# Arsenate reductase and a minibinder: predicted effects of replacements

Target, arsenate reductase from Plasticicumulans (possibly one domain of it): MNYPLRVLFVSRHNAARSQIAEALLRRIGGQDFMVASAGTECGVLDPLAQRVLADAGVDISGQLSKPIETYFGQEFDYVITLCDRSRENLPDFPGDWRHVHWDFPDPTEADSDPASRLTDMKHLLTELAIRLRGWVEMEHHRLAAAGLVAHDQRPAVV

Starting design, an 84-residue minibinder: MELSKEEVKALLRLFRKAAFDEDQEYSEEEKIMFMFMMRFYLEENGGNMSEEDVKELRKLLREFIRRNPGAERALARYVFRFRQ

The predicted pose of the binder on its target:
Amino acid sequence: MNYPLRVLFVSRHNAARSQIAEALLRRIGGQDFMVASAGTECGVLDPLAQRVLADAGVDISGQLSKPIETYFGQEFDYVITLCDRSRENLPDFPGDWRHVHWDFPDPTEADSDPASRLTDMKHLLTELAIRLRGWVEMEHHRLAAAGLVAHDQRPAVV
Amino acid sequence: MELSKEEVKALLRLFRKAAFDEDQEYSEEEKIMFMFMMRFYLEENGGNMSEEDVKELRKLLREFIRRNPGAERALARYVFRFRQ
Repeated sequence: MNYPLRVLFVSRHNAARSQIAEALLRRIGGQDFMVASAGTECGVLDPLAQRVLADAGVDISGQLSKPIETYFGQEFDYVITLCDRSRENLPDFPGDWRHVHWDFPDPTEADSDPASRLTDMKHLLTELAIRLRGWVEMEHHRLAAAGLVAHDQRPAVV
Repeated sequence: MELSKEEVKALLRLFRKAAFDEDQEYSEEEKIMFMFMMRFYLEENGGNMSEEDVKELRKLLREFIRRNPGAERALARYVFRFRQ
């Protein structure tokens, strides 16, 4: 592997979990990462995900829900699945990529009131941020040990 | 690089699950990631966390190591695997 690391986040609908993960990794990892996201089923960008990201200073108005077929034939270094459905339904991407699985509940399928959904979305954002910050730092250490220099090796604040 | 109160809560919740959830199976890569994260956040942010939270995180790290034998050795091998 070499910089930029090519990362695909996959969830069921690409409506919240993988959209938030994409936005956060792009911000945290900067030019050291090339980031995309997709869903195993077609969905629509969740306005609540967009809102909690905007409140955190991250604008995703240009992001769209995309089916995973958008990325057929493309090479990635990592494919990170965020739910059991997406882990079970991954296509065979070309190249030598790593599968990482981080199971997160779907914040858009809860049968809950709007205040509970907002709270769940904020928790999801926070949990993804701490996981991605730690993961980015681990990858910088790994590649530095291999003699590769990142563009910026300082941990990002989210 | 201070963690917010919400971020500390999220870290502890994640690591409690990692250390104590008997029904959770983690891949080797996930174990390496959790080990690294616990050490990283203790080292970089322990000074801006409460003494009680730091003690809990250290306990969670010890329990995670106990339940996942060889995790530290796996982390070292993971870091050096790509030098060759």

Structures and outcomes alike are computed, not measured, so read every effect on binding as a model's prediction.

## 1. F82→Y

Q: The parent is always the best design so far, here the starting design. Characterise the effect of F82→Y, in the binder's helix 4, on binding to the target.

A: Predicted binding is about unaltered, and the parent stands. In the parent, binder F82 lies against target R142. The replacement tyrosine keeps the ring and adds a hydroxyl, but has no steady target contact. Elsewhere, binder E30 gains a contact with target H101. The lost contact with R142 seems to matter little, perhaps because it contributed little to begin with.

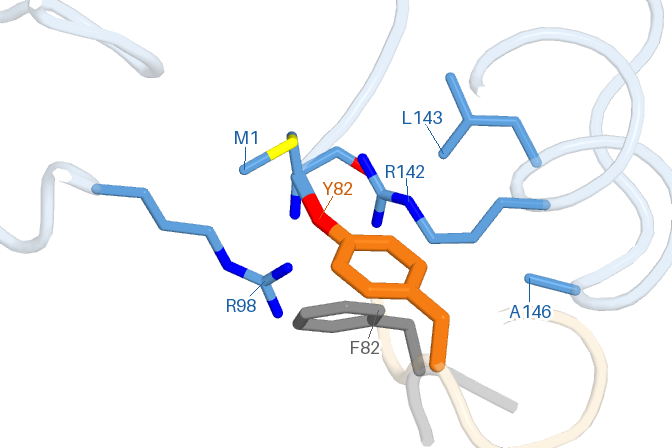
Close-up of F82→Y near target residues R98, R142, L143 and A146, with the old side chain gray, the new one orange and the target's residues blue. Only one of the repeated predictions is pictured each time, with dashes for its possible hydrogen bonds; only those that persist from model to model count as bonds in the text.

## 2. M33→F

Q: Does M33→F, in the binder's helix 2, leave predicted binding unchanged?

A: No, predicted binding goes up, and this mutant becomes the parent. Binder M33 already touches target W102, R131 and M138. F33 keeps all three and adds G134 and W135. A likely reason is that a flat aromatic ring suits a patch containing two tryptophans better than methionine's flexible chain does.

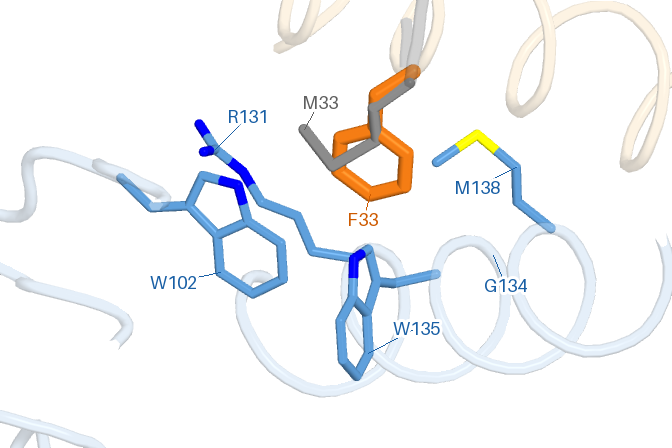
Close-up of M33→F against target residues W102, R131, G134, W135 and M138.

## 3. E7→Q

Q: Does E7→Q, in the binder's helix 1, reduce the binder's affinity for the target?

A: Yes, predicted affinity decreases, and the parent stands. Binder E7 rests against target T126 and I130 and forms a salt bridge with target R133. Glutamine is nearly the same size and keeps the first two contacts, but it has no charge, so the salt bridge goes. Binder A10 gains contacts with T126 and E127, and binder F40 with R133, without making up the difference. The lost charge pairing is the probable cause.

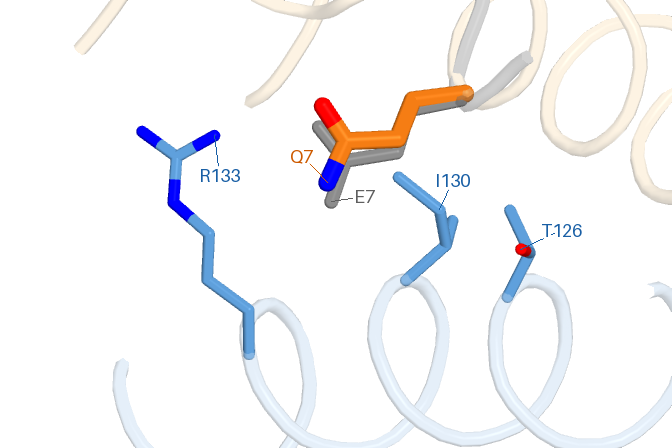
Close-up of E7→Q near target residues T126, I130 and R133.

## 4. R83→G

Q: Could R83→G, near the end of the binder's helix 4, weaken the interaction with the target?

A: Unlikely; predicted binding stays about the same, and the parent stands. Binder R83 has no steady target contact, and neither does G83. The replacement removes a long, positively charged side chain, but in this parent that side chain does no visible work at the interface, which fits the flat result.

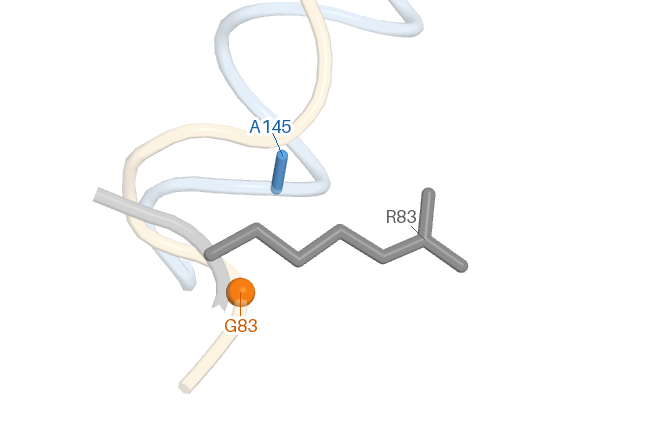
Close-up of R83→G near target residue A145.

## 5. A10→V + F36→I + F80→T

Q: If A10→V + F36→I + F80→T were made, in helices 1, 2 and 4 of the binder, would binding to the target suffer?

A: Yes, predicted binding suffers badly, and the parent stands. In the parent, binder F36 sits against target E137, M138 and H141. Binder A10 only grazes T126, E127 and I130, and F80 only grazes H141. The model of the mutant settles on no reliable placement, so its new contacts cannot be read. Two aromatic rings are lost at once, which may contribute, but the three replacements came together and none can be singled out.

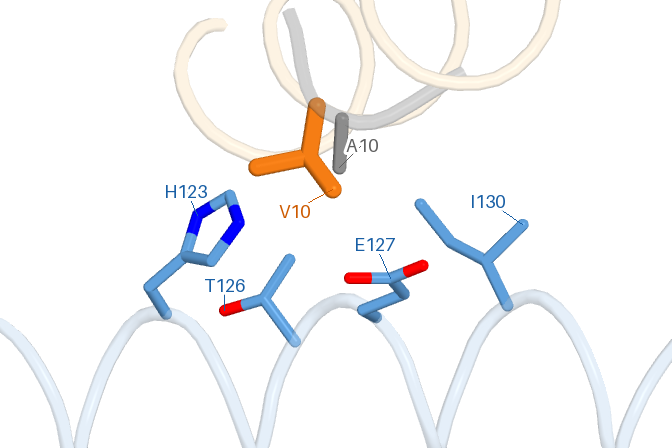
Close-up of A10→V near target residues H123, T126, E127 and I130.

## 6. Y41→D

Q: Describe how the Y41→D mutant binds the target compared with the parent. Position 41 is in the binder's helix 2.

A: It is predicted to bind far more weakly, and the parent stands. Binder Y41 lies against target I130, and its side chain hydrogen-bonds to the backbone of I130 and to R133. With D41, the model finds no dependable placement. Aspartate is small and charged, so it probably cannot replace the tyrosine's broad ring against I130.

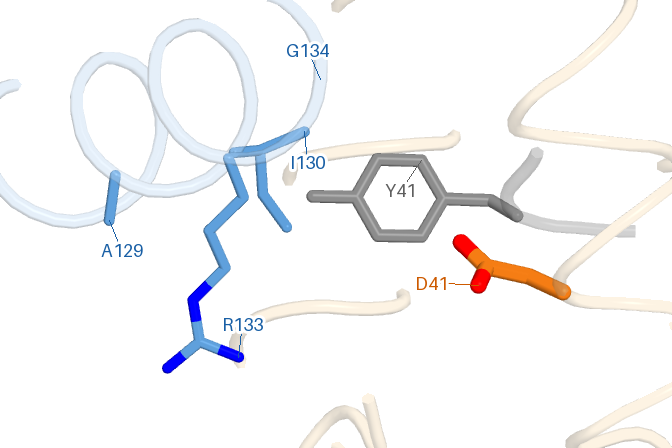
Close-up of Y41→D near target residues A129, I130, R133 and G134.

## 7. Y41→L

Q: Characterise the effect of Y41→L, which puts a greasy side chain at the same binder position, on binding to the target.

A: Predicted binding suffers badly, and the parent stands. L41 has no steady target contact, so both hydrogen bonds and the packing on target I130 are gone. Losses spread further: binder R13 loses its salt bridge with target E127, F33 its contact with W102, and M37 its contact with R131. New contacts from binder E2, I32 and F40 do not compensate. Leucine is greasy but has no hydroxyl, so greasiness alone seems not to be enough here.

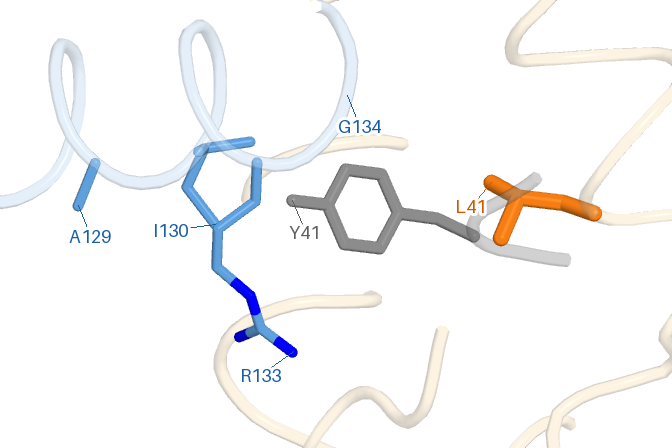
Close-up of Y41→L near target residues A129, I130, R133 and G134.

## 8. F36→Y

Q: Does F36→Y, in the binder's helix 2, leave predicted binding unchanged?

A: No, predicted binding goes down, and the parent stands. Y36 keeps the parent's contacts with target E137, M138 and H141, and even gains a hydrogen bond to H141. Binder Y78 also picks up M138, while binder M1 loses R133. The contacts alone would not foretell a loss. One possible reason is that the added polar hydroxyl costs more in this packed spot than its hydrogen bond returns.

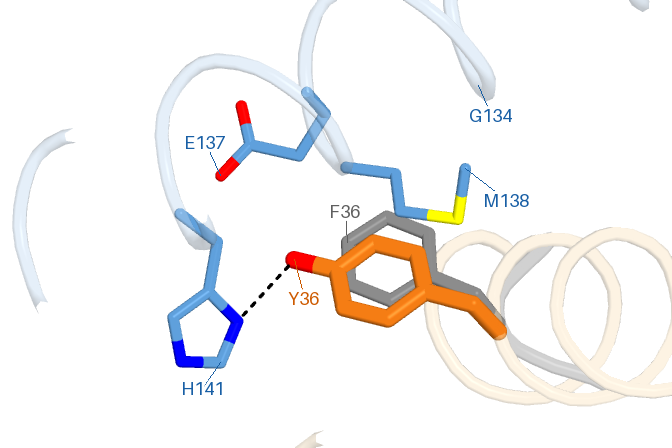
Close-up of F36→Y near target residues G134, E137, M138 and H141.

## 9. L14→Q + F82→Y + R83→G

Q: Does L14→Q + F82→Y + R83→G, one replacement in the binder's helix 1 and two in helix 4, reduce the binder's affinity for the target?

A: No, predicted affinity seems about steady, and the parent stands. Binder L14 only skims target I130 and R131. Q14 does more: its side chain hydrogen-bonds to E127, to the backbone of E127 and to R131. Binder A10 also gains T126 and E127. Positions 82 and 83 have no steady target contact before or after. Glutamine's polar group suits these polar neighbours, yet the added bonds bring no clear predicted gain in this combination.

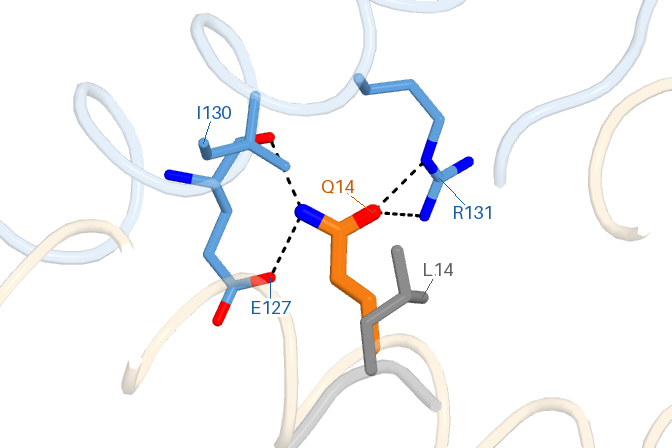
Close-up of L14→Q near target residues E127, I130 and R131.

## 10. R13→A

Q: Could R13→A, in the binder's helix 1, weaken the interaction with the target?

A: Unlikely; predicted binding stays about the same, and the parent stands. Binder R13 forms a salt bridge with target E127, and A13, small and uncharged, has no steady target contact. Binder F82 gains a contact with target A144. This salt bridge seems to add little net binding, perhaps because it lies exposed to water, though the contacts cannot confirm that.

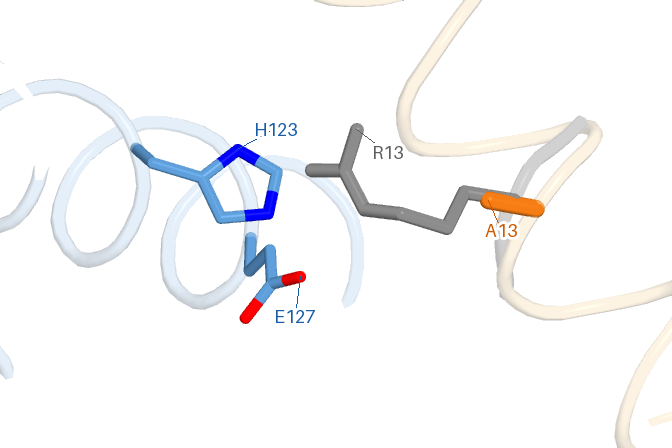
Close-up of R13→A near target residues H123 and E127.

## 11. E7→A + L11→Y + F33→M

Q: If E7→A + L11→Y + F33→M were made, two in the binder's helix 1 and one in helix 2, would binding to the target suffer?

A: Yes, predicted binding suffers badly, and the parent stands. In the parent, binder E7 holds its salt bridge with target R133, L11 touches I130, and F33 covers W102, R131, G134, W135 and M138. The mutant's model gives no trustworthy placement. Losing the charge at 7 and the ring at 33 may both hurt, but the result belongs to the trio and cannot be divided among them.

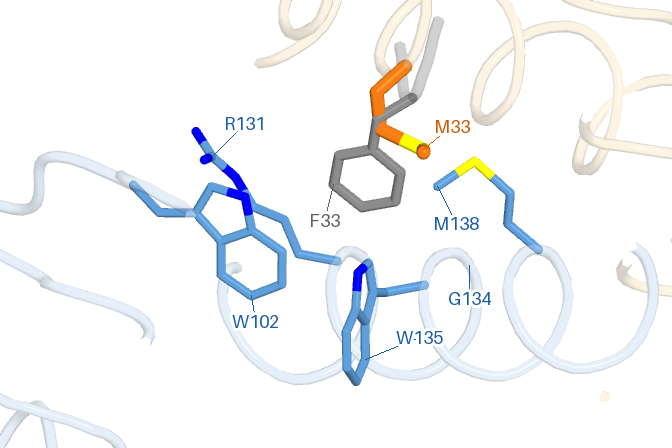
Close-up of F33→M, with the mutant laid onto the earlier design's pose, near target residues W102, R131, G134, W135 and M138.

## 12. L3→F

Q: Describe how the L3→F mutant binds the target compared with the parent. Position 3 is in the loop before the binder's helix 1.

A: It is predicted to bind far more weakly, and the parent stands. Binder L3 only brushes target R133, whereas F3 sits against both I130 and R133. More contact goes with a much poorer prediction, and the contacts do not explain why. Phenylalanine is bulkier than leucine, so crowding is possible, but that is only a guess.

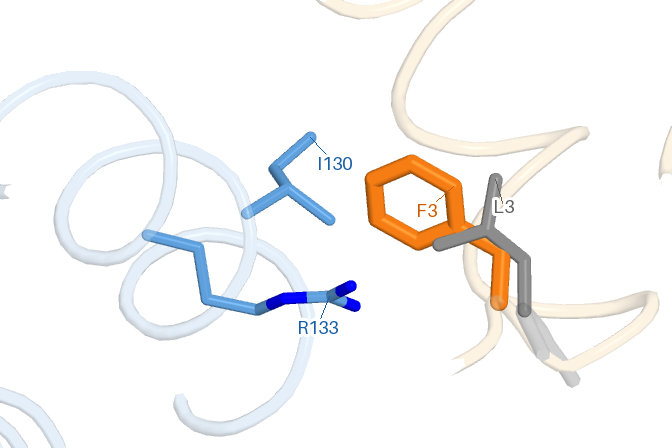
Close-up of L3→F near target residues I130 and R133.

## 13. Y41→W

Q: Characterise the effect of Y41→W, which keeps an aromatic side chain in the binder's helix 2, on binding to the target.

A: Predicted binding suffers badly, and the parent stands. W41 merely grazes target R133; the packing on I130 and both of the tyrosine's hydrogen bonds disappear. Tryptophan is aromatic but larger, and it lacks the hydroxyl. Taken with the aspartate and leucine mutants, this suggests that the position needs tyrosine's ring and hydroxyl together.

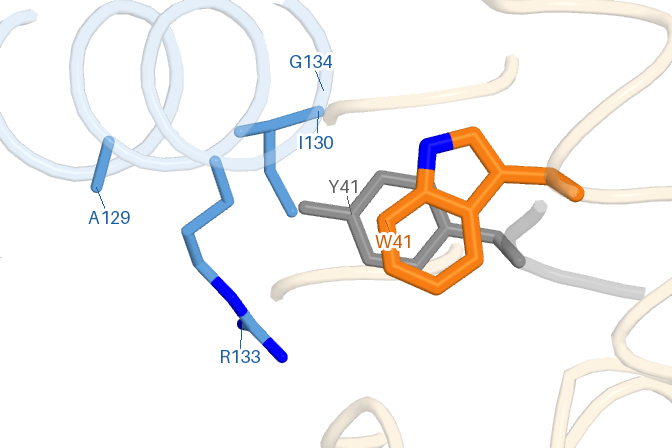
Close-up of Y41→W near target residues A129, I130, R133 and G134.

## 14. L14→Q + N45→A + F82→Y

Q: Does L14→Q + N45→A + F82→Y, in helices 1, 2 and 4 of the binder, leave predicted binding unchanged?

A: No, predicted binding goes up, and this mutant becomes the parent with all three replacements. Q14 again hydrogen-bonds through its side chain to the backbone of target E127 and to R131, and binder A10 gains E127. Positions 45 and 82 have no steady target contact before or after. Q14's polar contacts may help, but L14→Q and F82→Y also appeared in the flat trio with R83→G, so the credit cannot be assigned.

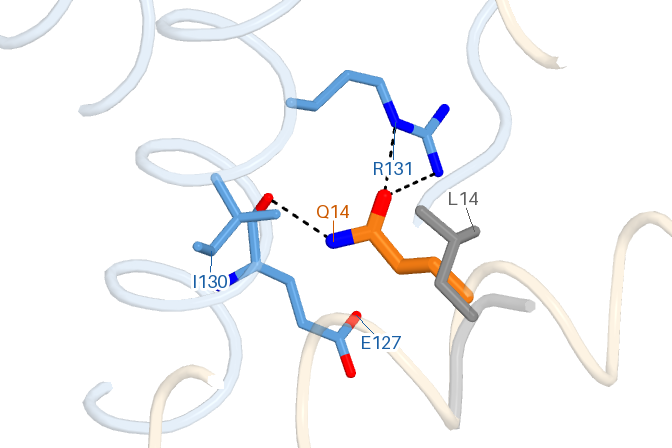
Close-up of L14→Q near target residues E127, I130 and R131.

## 15. L60→S

Q: Does L60→S, in the binder's helix 3, reduce the binder's affinity for the target?

A: No, predicted affinity increases, and this mutant becomes the parent. Neither L60 nor S60 has a steady target contact. Binder Y82 gains target A145, while F33 loses G134. These small shifts do not explain the gain. Serine is smaller and more polar than leucine, so any benefit may come through the binder itself, which the contacts cannot show.

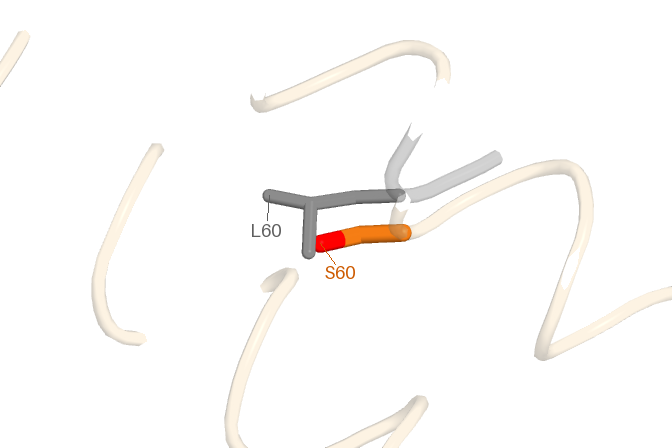
Close-up of L60→S, where no target residue is close enough to be drawn.

## 16. E7→Q + L61→A + Y78→F

Q: Could E7→Q + L61→A + Y78→F, in helices 1, 3 and 4 of the binder, weaken the interaction with the target?

A: Yes, it is predicted to weaken it greatly, and the parent stands. Binder E7 has its salt bridge with target R133, Y78 lies against R142, and L61 has no steady target contact. The mutant's model offers no placement worth reading. E7→Q alone was predicted to hurt an earlier parent, so the lost charge probably contributes; the shares of L61→A and Y78→F remain unknown.

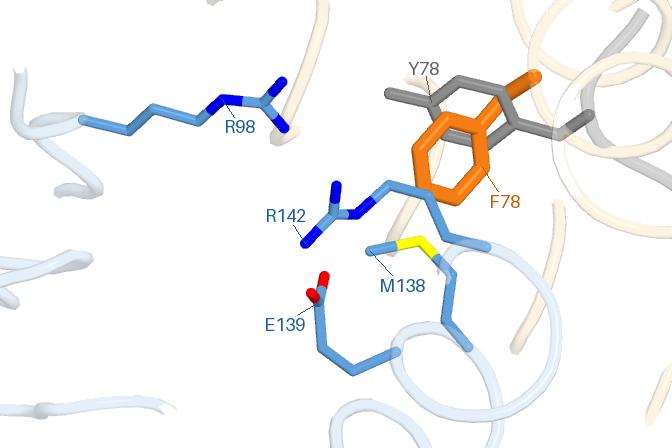
Close-up of Y78→F, with the mutant laid onto the earlier design's pose, near target residues R98, M138, E139 and R142.

## 17. R83→G

Q: If R83→G were made in the current parent, would binding to the target suffer?

A: Yes, predicted binding suffers, and the parent stands. The same replacement was about neutral in an earlier parent. Now binder R83 grazes target H141, a touch that G83 lacks, and binder Y82 loses A145. Those contacts are slight, so they explain the drop only in part. The effect of this position evidently depends on the rest of the design.

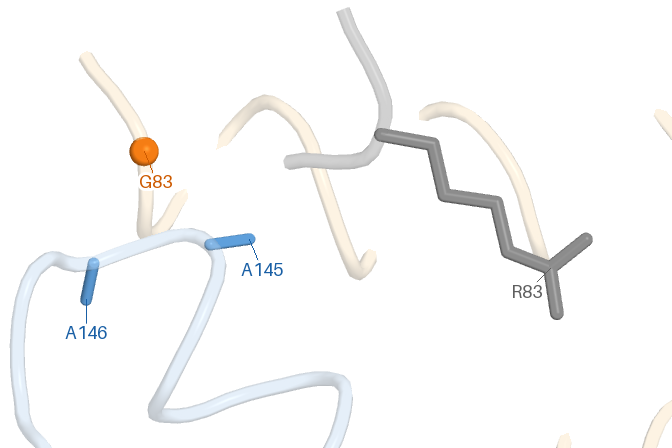
Close-up of R83→G, with the old binder laid onto the new pose, near target residues A145 and A146.

## The final design

The best design carries M33→F, L14→Q, N45→A, F82→Y and L60→S, and is predicted to bind far better than the starting design: MELSKEEVKALLRQFRKAAFDEDQEYSEEEKIFFMFMMRFYLEEAGGNMSEEDVKELRKSLREFIRRNPGAERALARYVFRYRQ

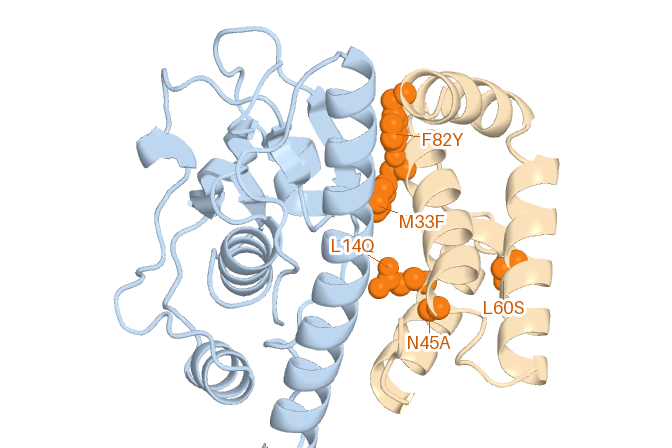
The whole final complex, target pale blue and binder pale orange, with the side chains that differ from the start as orange spheres.

## What this target wants from a binder

The predictions favor a binder whose helices 1 and 2 carry most of the interface, set against the target's helical stretch from T126 to H141.

Position 41 is the most demanding. It wants tyrosine, which packs on target I130 and hydrogen-bonds to its backbone; aspartate, leucine and tryptophan are all predicted to be far worse. Position 7 wants a negative charge facing target R133, since glutamine keeps the packing but loses predicted binding.

Position 33 favors phenylalanine over methionine, beside target W102 and W135. Position 36 also favors phenylalanine: tyrosine is worse there despite an extra hydrogen bond. Position 14 may favor glutamine, which reaches target E127 and R131, but it was only tried in company, once with a gain and once without.

Some contacts count for less than they appear to. The salt bridge from binder R13 to target E127 could be lost at little predicted cost. Conversely, serine at position 60 helps without touching the target, for reasons the contacts leave open.

Things to avoid are phenylalanine at position 3, any of the tested substitutes for Y41, and loss of the charge at position 7. Arginine 83 is best kept in the final design, although it seemed dispensable earlier. Above all, a new contact is no guarantee of a gain, and a replacement judged neutral in one parent deserves a second look in the next.